The starting design is an antibody Fv set against a PadR-type transcription regulator from Bacillota, possibly a single domain of the full protein.

Target sequence: MDNLQKQFKKGVLDLLVLDLLNHGDAYGYEIISQLDKASDGYYLMKEGSLYPVLYRLEDKNLIQNYRQASEADRAVPRKYYKITEDGIQQLALMKAEWQQFYQITNHVLKG

Starting design: VH: EVKLVESGGGLVQPGGSLTLSCATSGFKLYEYDMYWVRQTPEKRLEWVAYIADDFPFKYYSDAVKGRFTISRDNAKNTLFLQMSRLKSEDTAVYYCARADTFRFTYWGQGTSVTVSS VL: DVVMTQTPLSLPVSLGDQASISCRSSQSVEAYSDIYYLHWYLQKPGQSPKLLIYKVSDRASGVPDRFSGSGSGTDFTLKISRVEAEDLGVYFCSQGGEDVEVTFGGGTKLEIK

A model of the two together, with the target as the first chain:
Amino acid sequence: MDNLQKQFKKGVLDLLVLDLLNHGDAYGYEIISQLDKASDGYYLMKEGSLYPVLYRLEDKNLIQNYRQASEADRAVPRKYYKITEDGIQQLALMKAEWQQFYQITNHVLKG
Amino acid sequence: EVKLVESGGGLVQPGGSLTLSCATSGFKLYEYDMYWVRQTPEKRLEWVAYIADDFPFKYYSDAVKGRFTISRDNAKNTLFLQMSRLKSEDTAVYYCARADTFRFTYWGQGTSVTVSS
Amino acid sequence: DVVMTQTPLSLPVSLGDQASISCRSSQSVEAYSDIYYLHWYLQKPGQSPKLLIYKVSDRASGVPDRFSGSGSGTDFTLKISRVEAEDLGVYFCSQGGEDVEVTFGGGTKLEIK
């Protein structure tokens, strides 16, 4: 069961993380928390799964990072992620592709 | 100049405990992902433990999960590996490594751990 | 789990020879459309490993252009166009990308015959 869910989620996590950052900059724990909350736990990510997503989105120049103090009690600036202009354009393409995939797949499954 | 120096290795009996240290300099420890990687007597390289750069997310290989704990002290620029319930299979040279996207750009010289009766 | 297999285990050469080292994964290690976190390290005698090539083909700082990497899918190759004495040692490939886990190949010893 976990492996089947993992297979389905793998193709979608990049889209979800990119869309989340399109709504505002966030740091890693915040991304995990927001996906968990928005999906009622369905997209709960382990930390070891999130950073590979962030790294490949950065390698494609779809997001970038910067450091900024976010809490008064934190001595170390947090690492925030921000979607780029290329990321916004890619997100629009990914959403369109997802809609086509969803419609076609459901059509085939219904018969 | 980036420098990593491991220490704390030695000979220990099975079931024993040991804490390794990695003194770092030339960079801010909290800005980089850090790993412990070990090299067995057969010269195979195996990742052991991971700690994330900006939030202390920690991850462990299955071989050490539940027995080892990675941690760091950013004020002292020191990374740690606490090892417990040591087994003969844990015998290795232990390296700390600074990581950039799953590649280990800087390695220490290693510290030797031998688990033997 | 991904298994990384290197061949040959030992590669005796004469100085000035070309050398070729293979790294195969048990399954595709493509992380994202043509991105592979596949890296090569050289461990010289008595030293710790040192990064040589990253993301299949990019040379680390200070690495001479006689080193080149290539490959995709499950098959990756490191080539040395003219072996020099400083190139001797054990070469390791590694992969990552699904989790923060990193898996190494078993190593290839480059030595003078």

Numbering runs sequentially along each chain. Residues marked heavy or light belong to the binder. Every structure and outcome here is a computed prediction, and none has been checked by experiment.

The Fv straddles the target helix bearing Y51, Y55, R56 and D59. Heavy CDR-H3 rests against target Y55, while CDR-H1 and CDR-H2 extend to strand residues R67 and K79. The light chain meets target K10, R56, D59 and K60. Each design is compared with the parent sequence, meaning the best one so far.

Following heavy T101K and light A31Q, the binder is predicted to bind more strongly. In CDR-H3, T101 only leans on target Y55, whereas lysine keeps that contact and reaches target E58 and D59 to form salt bridges. In CDR-L1, A31 scarcely reaches target R56, but glutamine hydrogen-bonds to it. Both changes plausibly help, though their shares cannot be separated, and both enter the parent sequence.

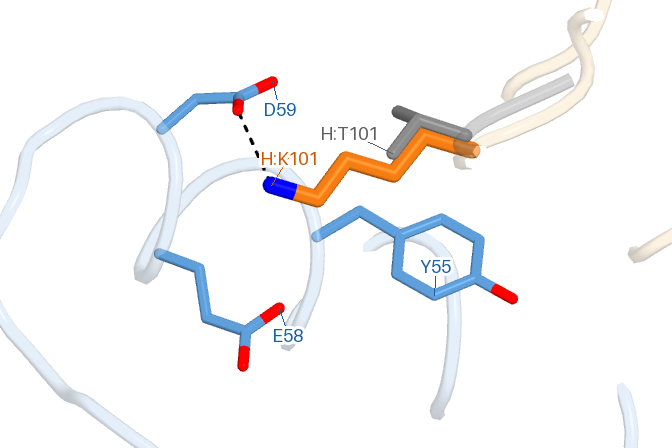
Heavy T101K beside target Y55, E58 and D59, with the old side chain gray, the new one orange and target residues blue. The close-ups each come from a single predicted structure, whose polar contacts are dashed; the text goes by what most predictions agree on, which may be fewer bonds.

Light Y32F is evaluated next, and the predicted effect is neutral. This CDR-L1 tyrosine hydrogen-bonds to the backbone of target G11 and touches D14 and R56. Phenylalanine gives up the bond and settles against target R56, K60 and L62, suggesting that the hydroxyl is dispensable. The parent sequence stays.

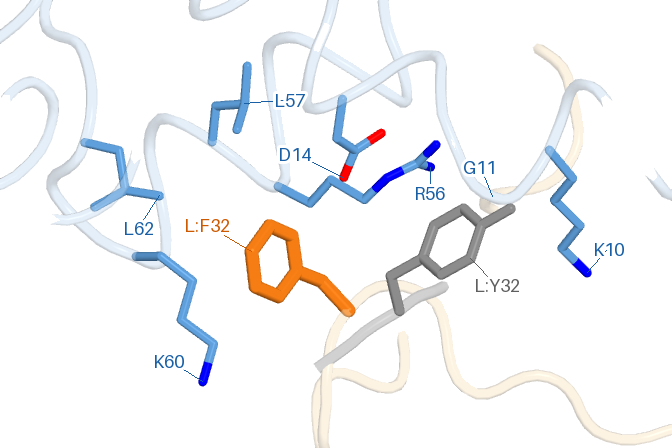
Light Y32F with target G11, D14, R56, K60 and L62.

Introduce light Y32L and the model shows no real shift in binding. Leucine retains only the contact with target D14, so even the aromatic ring appears to contribute little. The change is not kept.

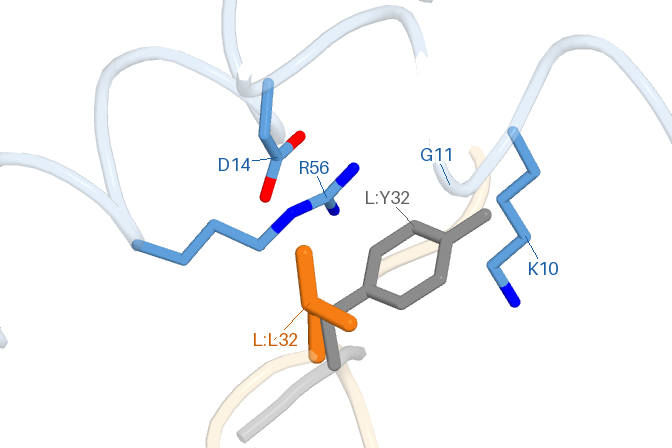
Light Y32L with target K10, G11, D14 and R56.

Light E98Y versus the parent sequence: roughly equivalent in the prediction. The CDR-L3 glutamate forms a salt bridge with target K10, while tyrosine lies along that lysine and hydrogen-bonds to it. One interaction seems to stand in for the other, and E98 remains.

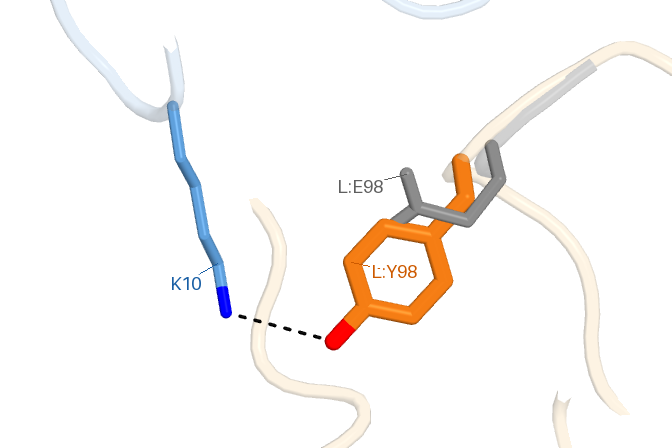
Light E98Y beside target K10.

Following heavy D33E, predicted binding is much stronger. The CDR-H1 aspartate already hydrogen-bonds to target Y55, and glutamate keeps the bond while also nestling against that residue. Elsewhere, the heavy D53 backbone bonds to target R67 and light D99 engages target G48 and S49, although light I35 and V100 give up contacts. The extra methylene may let the whole Fv seat more comfortably. E33 joins the parent sequence.

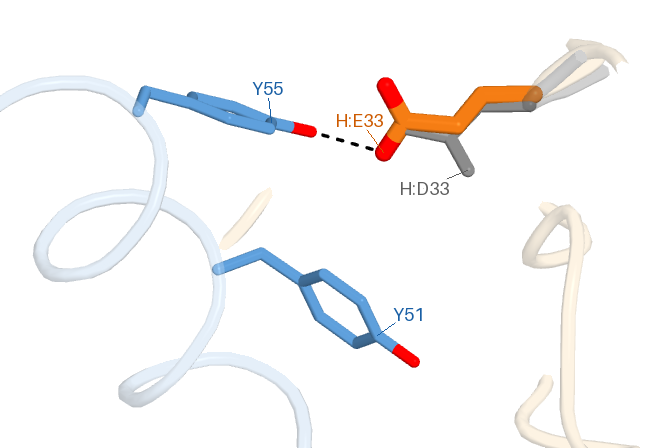
Heavy D33E with target Y51 and Y55.

Light Y37F is assessed, and the computed verdict is strongly unfavorable. This CDR-L1 tyrosine hydrogen-bonds to target D59 and to the backbone of Y55 and R56. Phenylalanine still touches the helix but can make none of those bonds, and heavy K101 also loses its salt bridge to target E58. The hydroxyl appears to anchor this region, so Y37 stays.

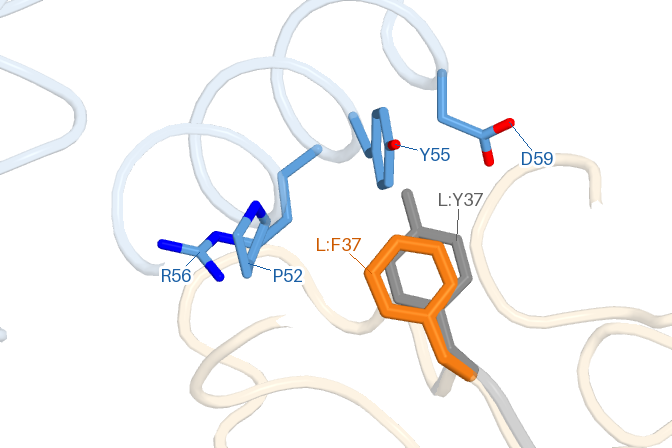
Light Y37F with target P52, Y55, R56 and D59.

Introduce heavy K101F with light Y32F and the result is a steep decline in predicted binding. Heavy F101 covers the same target residues as lysine, Y55, E58 and D59, but offers the acids no countercharge. Light F32 keeps target D14 and trades R56 for M94, while light Y37 loses its bonds to the helix backbone. The missing salt bridges are the likely cause, though this pair alone cannot establish that. Neither change is kept.

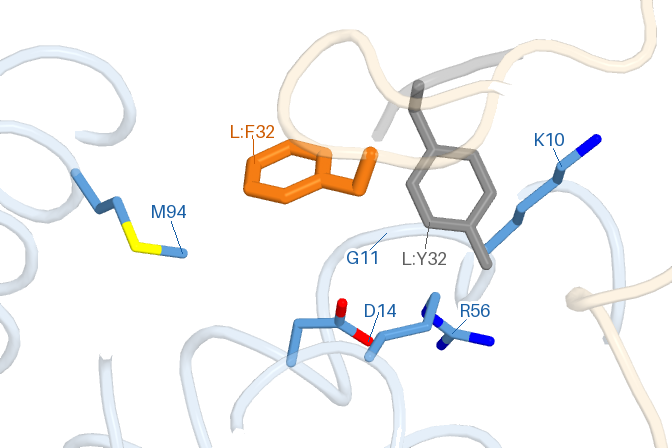
Light Y32F with target K10, G11, D14, R56 and M94.

Light Y32F alone versus the current parent sequence: again equivalent by prediction. The side chain moves from target D14 and R56 to K10 and G11, and such wandering suggests a loosely held position. This result also points to heavy K101F as the source of the preceding loss. The parent sequence is unchanged.

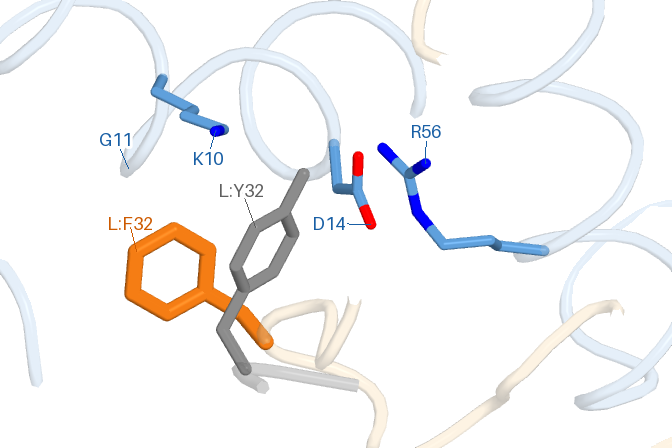
Light Y32F with target K10, G11, D14 and R56.

Following light E98K, the binder is expected to bind more weakly. Glutamate pairs with target K6 and K10 in this parent sequence, whereas lysine finds no lasting partner. Since uncharged tyrosine was tolerated earlier, the penalty may come more from bringing positive charge toward the target's lysines than from losing the acid. E98 is retained.

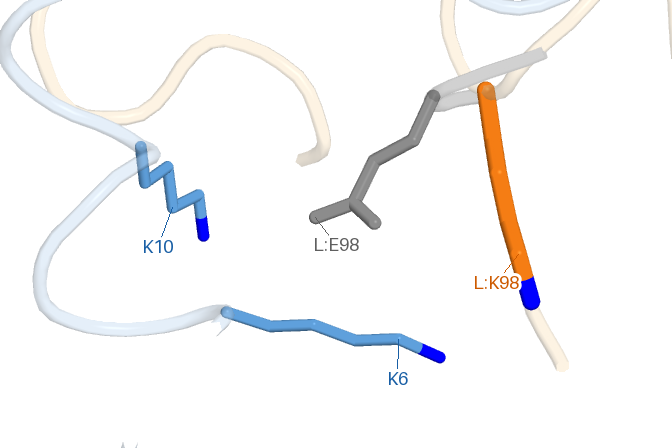
Light E98K with target K6 and K10.

Light Y37D and light K55N are evaluated together, and the predicted call is strongly unfavorable. The model cannot place this binder reliably, so its new contacts are unknown. The changes remove the tyrosine's hydrogen bonds and the CDR-L2 lysine's salt bridge to target D59, and they may set one acid against another. Blame cannot be divided between them, and both are dropped.

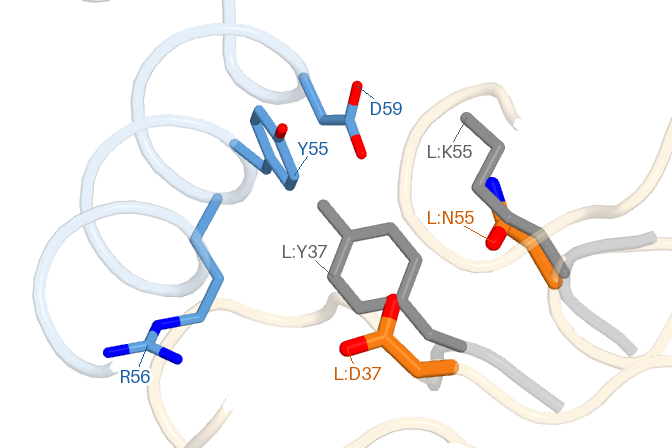
Light Y37D and light K55N with target Y55, R56 and D59.

Introduce heavy F55R and computed binding hardly shifts. The CDR-H2 phenylalanine lies against target G28, Y29 and E47. Arginine abandons those contacts and sits near the like-charged target R78. The contacts do not explain why this costs so little. F55 stays.

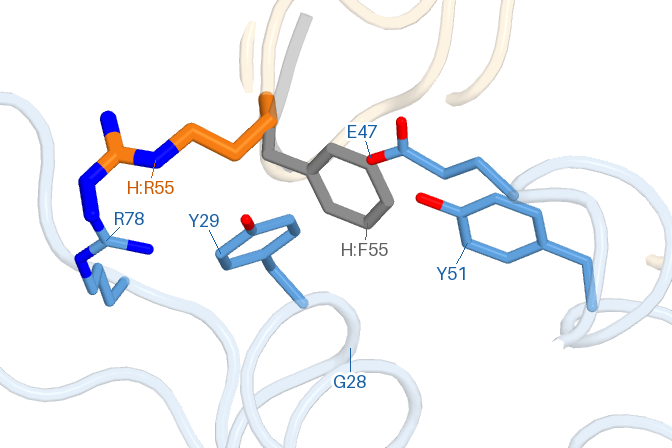
Heavy F55R with target G28, Y29, E47, Y51 and R78.

Heavy E33Y versus the parent sequence: far weaker in the model. Tyrosine presses against target Y51 and Y55 but loses the hydrogen bond to Y55, and the heavy D53 backbone releases target R67. New bonds from heavy Y59 to target E47 and G48 do not make up the difference. Taken with the aspartate result, this suggests that the site wants a slender hydrogen-bond acceptor with enough reach. E33 is retained.

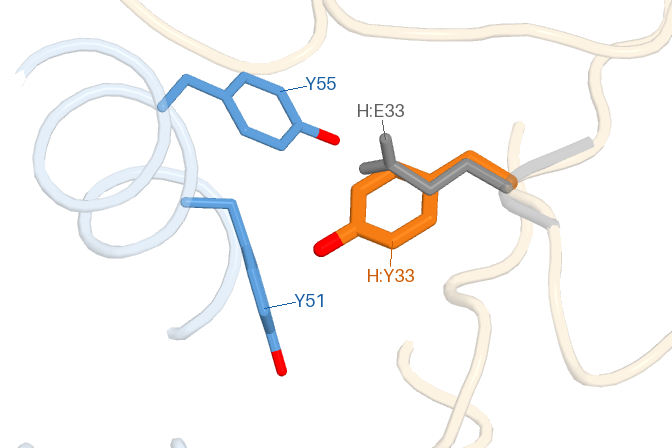
Heavy E33Y with target Y51 and Y55.

Following light V100F, the binder is predicted to bind more strongly. The CDR-L3 valine touches only target Y51, while phenylalanine spreads across E47, G48 and Y51. The ring probably suits the flat surface left by the glycine. Heavy D54 also gains a salt bridge to target R78, and heavy Y59 bonds to target E47 and G48, though heavy A52, F57 and F102 lose some contact. F100 enters the parent sequence.

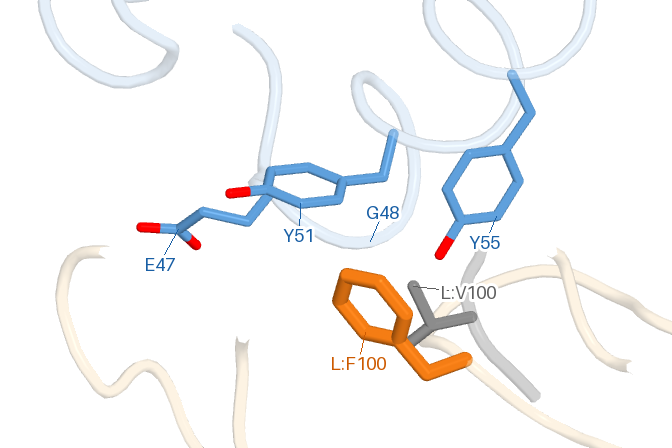
Light V100F with target E47, G48, Y51 and Y55.

Heavy D53G and heavy Y59F are assessed as a pair in CDR-H2, and the modelled effect is strongly unfavorable. Glycine loses the aspartate's salt bridge to target K79 and its backbone bond to R67. Phenylalanine stays beside target E47 and G48 but cannot hydrogen-bond to them. The heavy D54 bridge to target R78 and the light Q31 bond to target R56 also disappear. Either change could be responsible, and neither is kept.

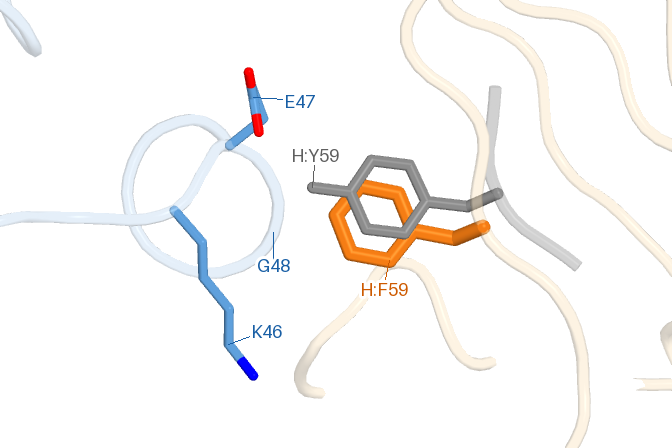
Heavy Y59F with target K46, E47 and G48.

The best design overall carries heavy D33E and T101K with light A31Q and V100F. It is predicted to bind far more strongly than the starting design, and its interface is modelled with confidence.

Final design: VH: EVKLVESGGGLVQPGGSLTLSCATSGFKLYEYEMYWVRQTPEKRLEWVAYIADDFPFKYYSDAVKGRFTISRDNAKNTLFLQMSRLKSEDTAVYYCARADKFRFTYWGQGTSVTVSS VL: DVVMTQTPLSLPVSLGDQASISCRSSQSVEQYSDIYYLHWYLQKPGQSPKLLIYKVSDRASGVPDRFSGSGSGTDFTLKISRVEAEDLGVYFCSQGGEDFEVTFGGGTKLEIK

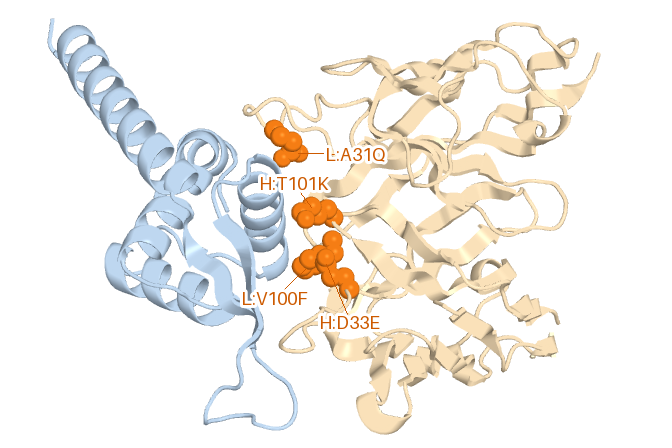
The whole final complex, with the target pale blue, the binder pale orange and side chains that differ from the start as orange spheres.

The predictions favor a binder that meets the target's Y55 to D59 stretch with well-placed polar groups: glutamate at heavy 33 for Y55, lysine at heavy 101 for E58 and D59, and tyrosine at light 37 for D59 and the helix backbone. They also favor phenylalanine at light 100, over target E47, G48 and Y51. Light Q31, light K55, heavy D53 and heavy Y59 look worth keeping as polar partners, although each was changed only in a pair. Light 32 and heavy 55 tolerate the substitutions tried, and light 98 accepts glutamate or tyrosine. The models argue against positive charge at light 98, a bulky ring at heavy 33, and phenylalanine at heavy 101 or light 37, where it preserves contact but sacrifices salt bridges or hydrogen bonds.